Reading a minibinder's interface with a B30.2/SPRY domain

The target is a B30.2/SPRY domain-containing protein from Euteleosteomorpha, a group of bony fishes. Its binding site is made mostly of loops and strands, and offers aromatic side chains, several aspartates and a glycine-rich loop with accessible backbone.

Target sequence: FDLCCALIKDRVDTVSDLTYYSCQLTLDPNTAGTLLSLSEGNRKVTCTDQVQPYPGHPDRFTNIVQVLCREGLTGRCYWEVEWSGGADIGVTYKGINRRGGGDDCCFGYNDKSWSLLSCSDNSYIAWHNNNPTTIDVPSSSSHRVGVYLDWSAGTLSFYRASSDTLTHLITFTSTFTEPLYPGFWVDYDSSVSL

The starting binder is a helical protein of 88 residues: MLDEEIREILEEIIKGKRANPHHVTQLILLILLENSLEEVREDFREVLERLKENLSAEDVEFFKEKFVEIFMKYENLSEEEARKILFG

All structures and outcomes here come from computational prediction, and real binding may differ.

The binder's second helix runs across the site, with H22 against target D88 and W185, H23 at target G101 and G102, and L29 against target L35 and Y188. Its first helix, the following loop and its fourth helix add contacts on either side. Each candidate is compared with the parent, the best design so far, and its changes are carried forward only if it ranks higher.

The first candidate combines I13->M and L29->A, and it ranks lower. Alanine only grazes target L35 and no longer reaches Y188, while M13 gives up isoleucine's faint contact with target G101. Binder H23 also loses its hydrogen bond to the target's G102 backbone. The lost hydrophobic contact at 29 is a plausible cause, though the changes are not separated.

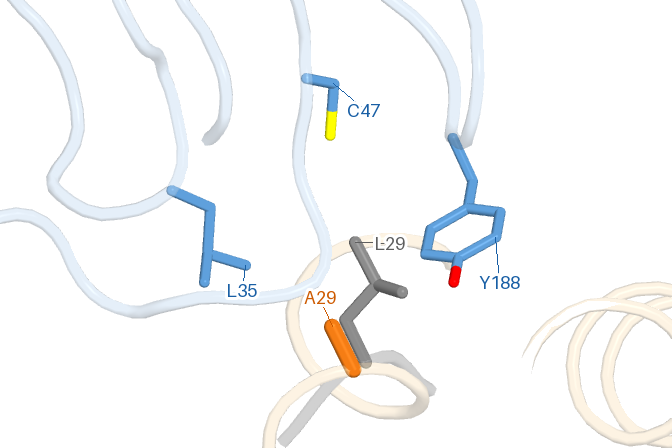
L29->A near target L35, C47 and Y188, with the old side chain gray, the new one orange and target residues blue. In every panel, a dashed line is a polar contact in that particular model; the text counts only contacts that most of the models share.

With H22->G and H23->N, the binder is predicted to bind worse. H22 lies among target I64, C106, Y109 and W185 and hydrogen-bonds to D88; glycine, lacking a side chain, leaves only glancing contacts. N23 keeps a backbone hydrogen bond to target G101 but loses those to N63 and G102. Either loss could matter.

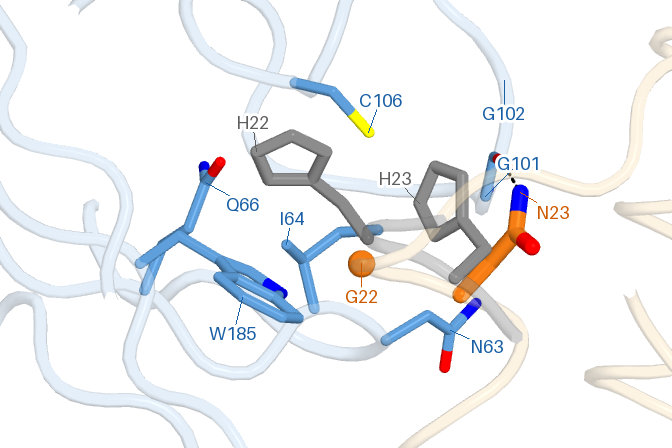
H22->G and H23->N beside target N63, I64, G101, G102 and W185.

Pairing E12->A with N20->W leaves the ranking about the same. Alanine only brushes the target's glycine loop, where glutamate rested against G100 and G101. Tryptophan trades asparagine's hydrogen bond to target D103 for broad contact with D103, Y109 and N130. Gains and losses may cancel, or neither position may matter much.

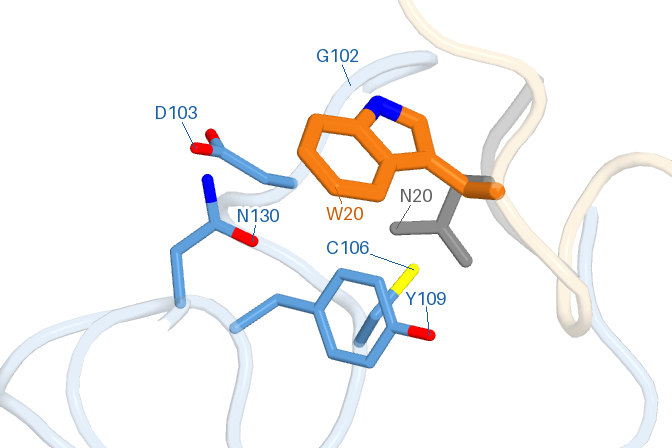
N20->W among target D103, C106, Y109 and N130.

The candidate with T25->V and L51->I ranks higher and becomes the parent. Valine resembles threonine in shape but lacks its hydroxyl, so it gives up a hydrogen bond to target D187, stays against W185 and adds contact with V65. Binder R18 also gains contact with target Y109. Position 51, in the third helix, has no lasting contact with the target either way. Valine suits its nonpolar neighbors, but the gain cannot be assigned to it alone.

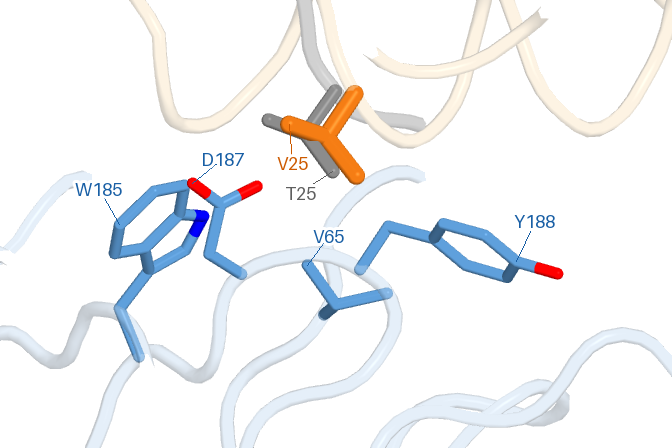
T25->V beside target V65, W185 and D187.

Next come E12->W and R18->I, which rank far lower. The binder can no longer be placed reliably, so there are no new contacts to read. In the parent, E12 meets target G100 and G101, and R18 lies against Y109 and hydrogen-bonds to N130. Tryptophan might crowd the glycine loop, and isoleucine cannot make arginine's side-chain hydrogen bond.

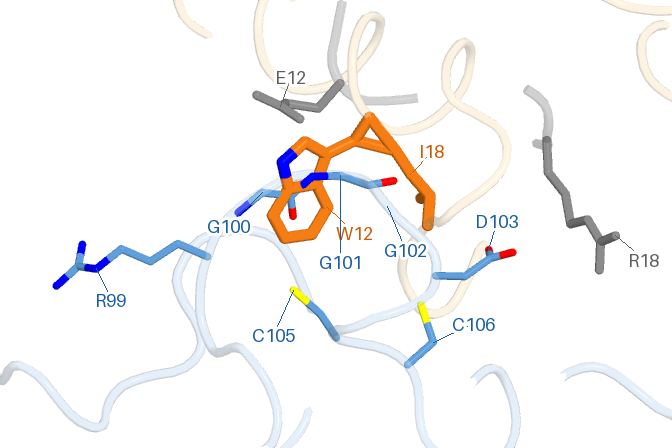
E12->W and R18->I laid onto the parent's pose, near target R99, G100, G101 and D103.

R50->Y together with I70->L is predicted to bind about as well as the parent. Position 50 stays clear of the target, and leucine at 70 leans on target Y188 as isoleucine does, suggesting that either aliphatic shape serves. Added contact between binder H22 and target D88 brings no clear benefit.

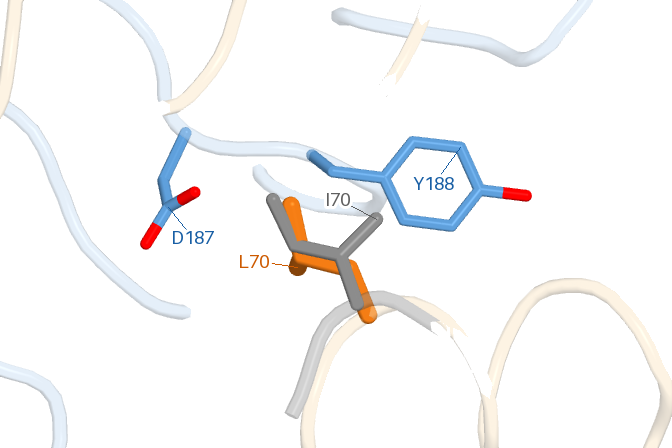
I70->L beside target D187 and Y188.

L29->E, on its own, is predicted to bind far worse, and its position on the target becomes uncertain. Leucine offers a hydrophobic surface to target L35 and Y188. Glutamate probably fails to replace it because burying a carboxylate there means shedding water without gaining a positive partner.

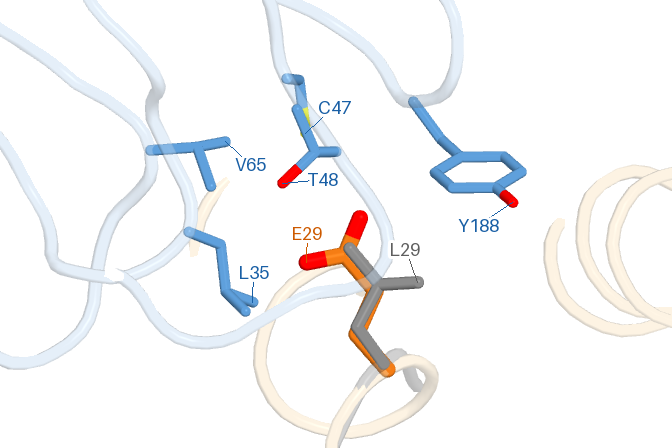
L29->E laid onto the parent's pose, near target L35, V65 and Y188.

A candidate carrying I9->M, P21->G and E34->Q ranks higher, and all three changes pass into the new parent. The changed residues do little to explain this. M9 only skims target T62 and N63, G21 has less contact with target W185 than proline had, and position 34 stays off the interface. Elsewhere, binder Q26 gains a hydrogen bond to the target's T62 backbone and H22 gains contact with D88, while binder N20 loses its hold on target D103 and Y109. The binder may be settling a little differently.

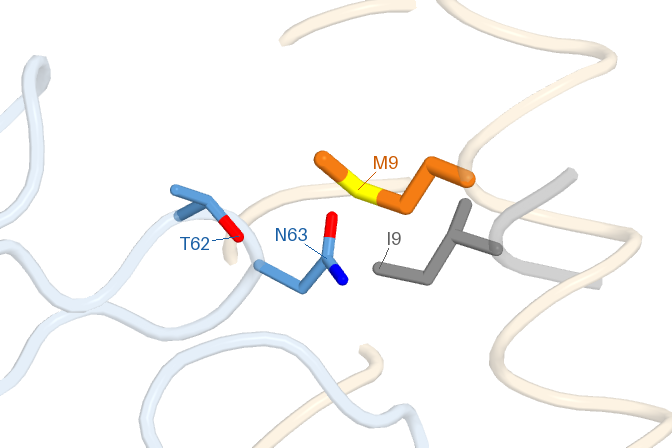
I9->M next to target T62 and N63.

Combining L29->Y with K66->R ranks far lower and yields no dependable placement. Arginine could in principle keep lysine's salt bridge to target D187. Tyrosine is bulkier and more rigid than leucine and may not fit against target L35 and Y188, although this pair cannot show which change is responsible.

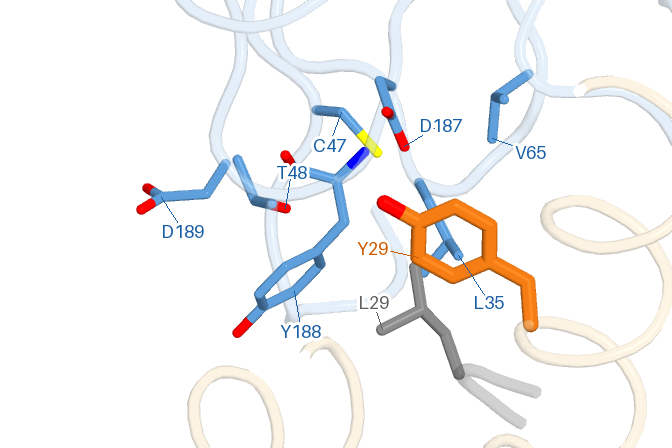
L29->Y among target L35, V65, D187 and Y188.

M9->Q, H23->L and Q26->A together are predicted to bind far worse, with the binding mode unresolved. In the parent, M9 makes only light contact, H23 rests against target I64, G101, G102 and C106, and Q26 touches target L35 and N63 and hydrogen-bonds to the T62 backbone. Neither leucine nor alanine has a polar group to offer these loops, which may be the difficulty.

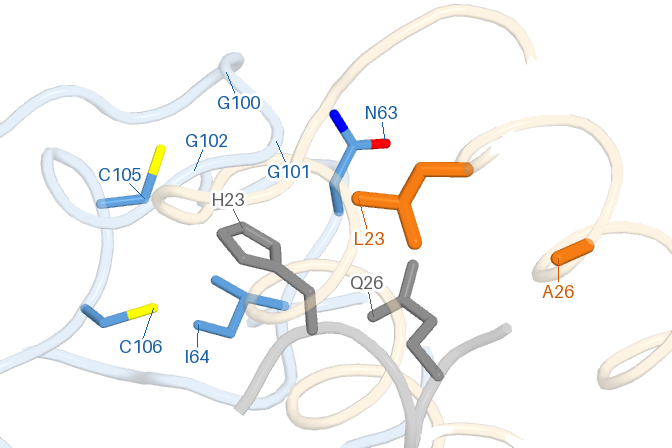
H23->L and Q26->A laid onto the parent's pose, near target N63, I64, G101 and G102.

The combination of R18->P, H22->G and I70->L also ranks far lower, and the model cannot settle on a complex. In this parent, R18 forms a salt bridge with target D103, and H22 hydrogen-bonds to D88 while touching C106 and W185. Both side chains are lost, and proline also constrains the binder's loop. Leucine at 70 was tolerated earlier, making it the least likely cause.

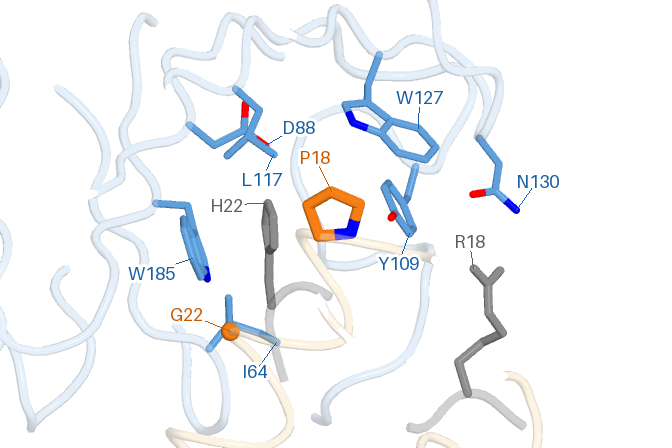
R18->P and H22->G near target D88, Y109, N130 and W185.

Reverting with V25->T makes little difference to the ranking, so the parent keeps valine. Threonine stays against target V65 but loses W185, while binder N20 recovers its contacts with target D103 and Y109. Position 25 seems to accept either small branched residue, a reason for caution in crediting valine with the earlier gain.

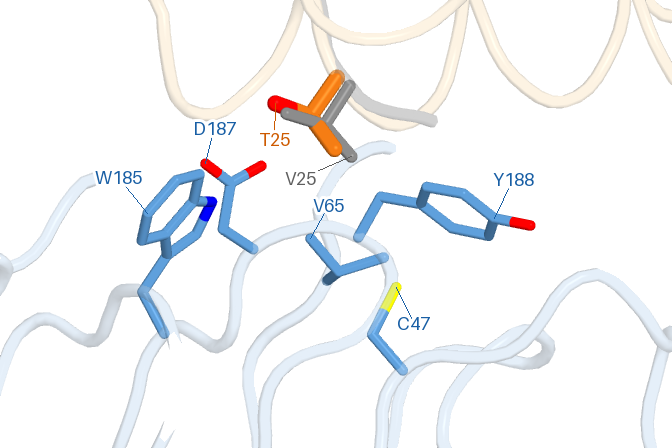
V25->T beside target V65, W185 and D187.

R18->P and H22->G, now with I70 intact, are predicted to bind far worse, again without a trustworthy placement. The change at 70 is therefore not needed for the drop. Removing the side chains that engage target D103 and D88 is a likely explanation, but their separate shares remain unknown.

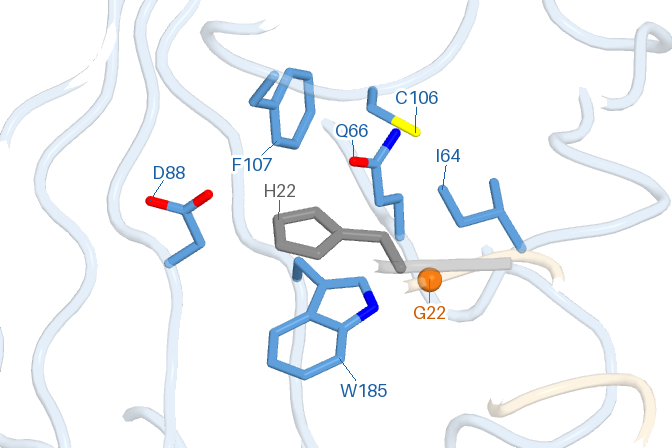
H22->G laid onto the parent's pose, among target Q66, D88, C106 and W185.

The single change L29->F ranks far lower and leaves the binder's position in doubt. Phenylalanine is hydrophobic, so that property alone is not enough against target L35 and Y188. Taken with the alanine, glutamate and tyrosine candidates, this suggests that the spot needs leucine's size and shape as well.

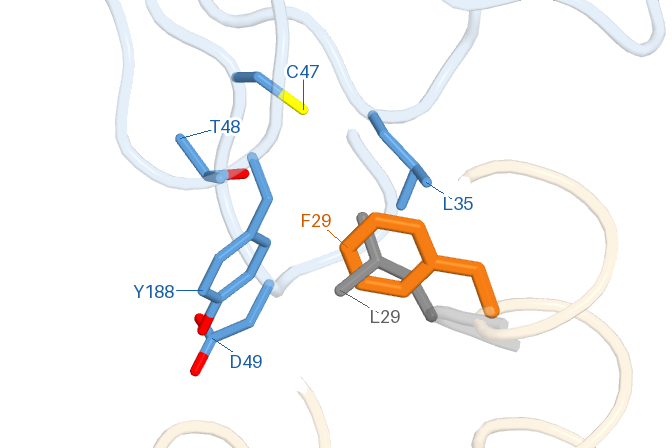
L29->F near target L35, C47, D49 and Y188.

Shortening a side chain with E12->D leaves predicted binding essentially unchanged. The parent's glutamate only brushes target N63 and R99 to G101, whereas aspartate hydrogen-bonds to N63 and rests against G100. A hydrogen bond at the rim competes with water and may add little. E12 stays.

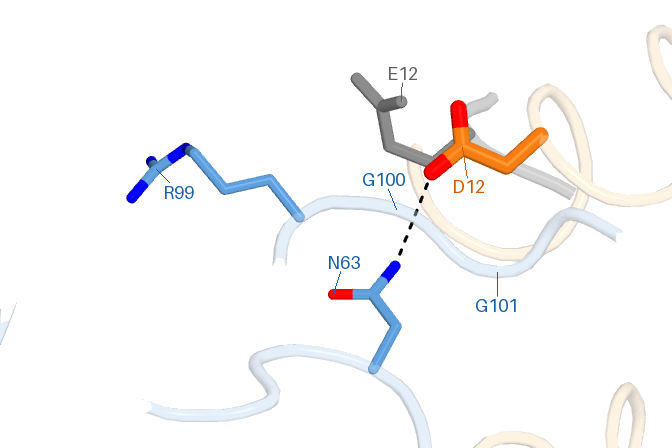
E12->D beside target N63, R99, G100 and G101.

R18->Y is predicted to bind far worse. The salt bridge to target D103 disappears, tyrosine finds no stable partner, and the binder shifts. Binder H22 loses close contact with target D88, and binder Q26 lets go of target L35 and the T62 backbone. Because this change is alone, it points to R18 itself, whose long, charged side chain may help hold the whole binder in register.

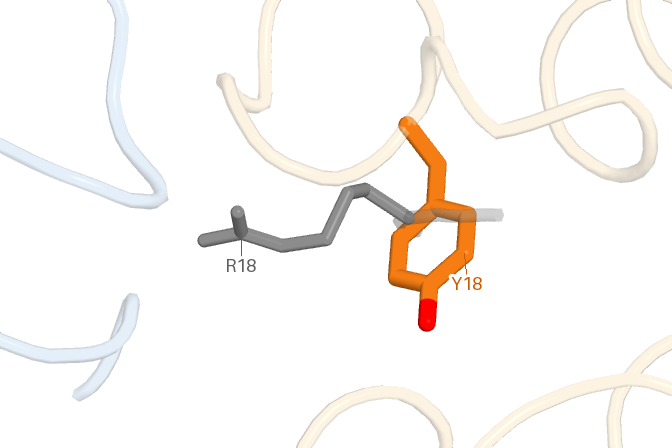
R18->Y, with the old binder laid onto the new pose and no target residue close enough to be drawn.

With R18->M and L33->R, the candidate ranks far lower and cannot be positioned with any certainty. Methionine keeps much of arginine's reach but has no charge for target D103. L33 rests against target D49, and although arginine might pair with that aspartate, nothing shows that it does. The result fits the other replacements of R18, without excluding a cost at 33.

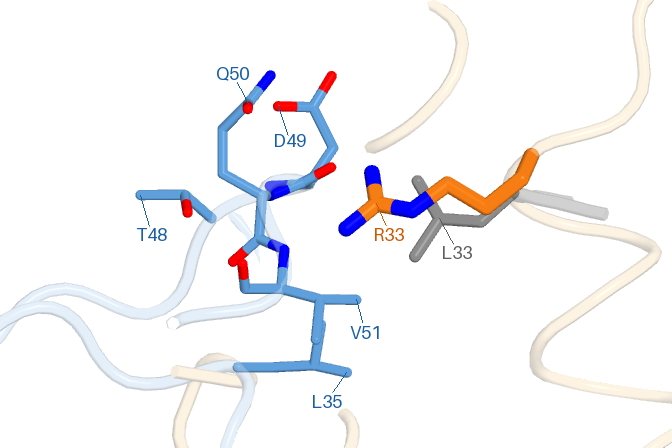
L33->R laid onto the parent's pose, near target L35, D49 and V51.

H23->Q ranks higher and is kept. The parent's histidine lies against target I64, G101, G102 and C106; glutamine exchanges that broad contact for a hydrogen bond to the G101 backbone. Binder N20 regains target D103 and Y109, and binder H22 adds a hydrogen bond to target Q66, while R18, V25 and Q26 each shed some contact. Asparagine also reached G101, but in a candidate lacking H22. The flexible glutamine may let its neighbors seat better.

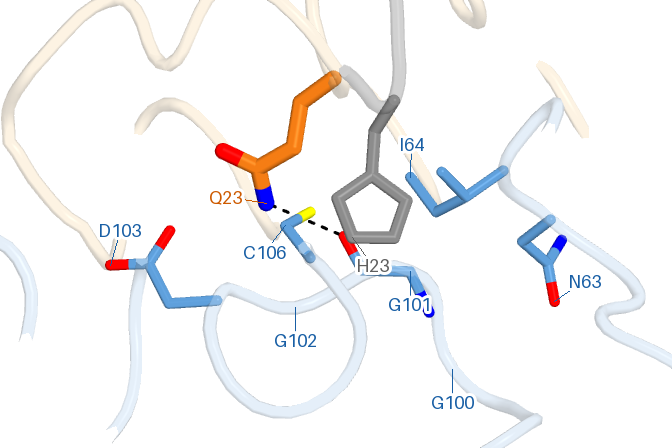
H23->Q beside target I64, G101, G102 and C106.

This candidate is the best overall and is predicted to bind far better than the start. It carries I9->M, P21->G, H23->Q, T25->V, E34->Q and L51->I, and its interface is modelled with confidence.

Final sequence: MLDEEIREMLEEIIKGKRANGHQVVQLILLILLQNSLEEVREDFREVLERIKENLSAEDVEFFKEKFVEIFMKYENLSEEEARKILFG

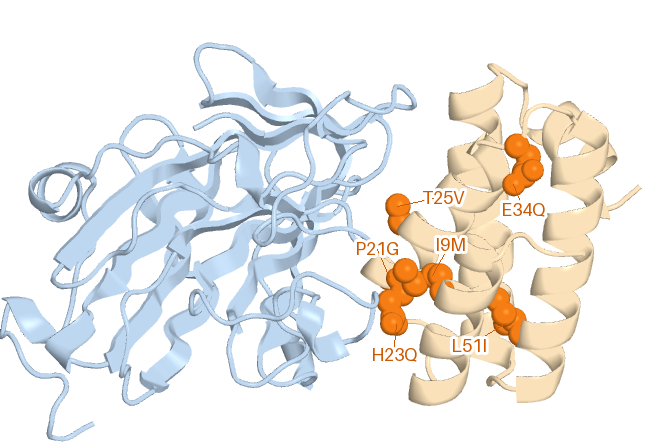
The whole final complex, with the target pale blue, the binder pale orange and side chains that differ from the start as orange spheres.

For this target, the predictions favor leucine at binder position 29, against target L35 and Y188, and arginine at 18, which reaches target D103 or, in the final design, N130. Single changes support both. They also favor glutamine at 23, bonded to the target's G101 backbone, and histidine at 22, which lies against target W185 and hydrogen-bonds to Q66 and D88, although H22 was only ever replaced alongside other changes.

Around this core, the predictions accept valine or threonine at 25, glutamate or aspartate at 12, and isoleucine or leucine at 70. Binder K73 and Y74 help cover target Y188, K66 pairs with target D187, and Q26 meets target N63, but their individual worth is untested. What the predictions disfavor is a charged or aromatic residue at 29, probably a small one too, an uncharged replacement for R18, and stripping the polar side chains from 22, 23 and 26.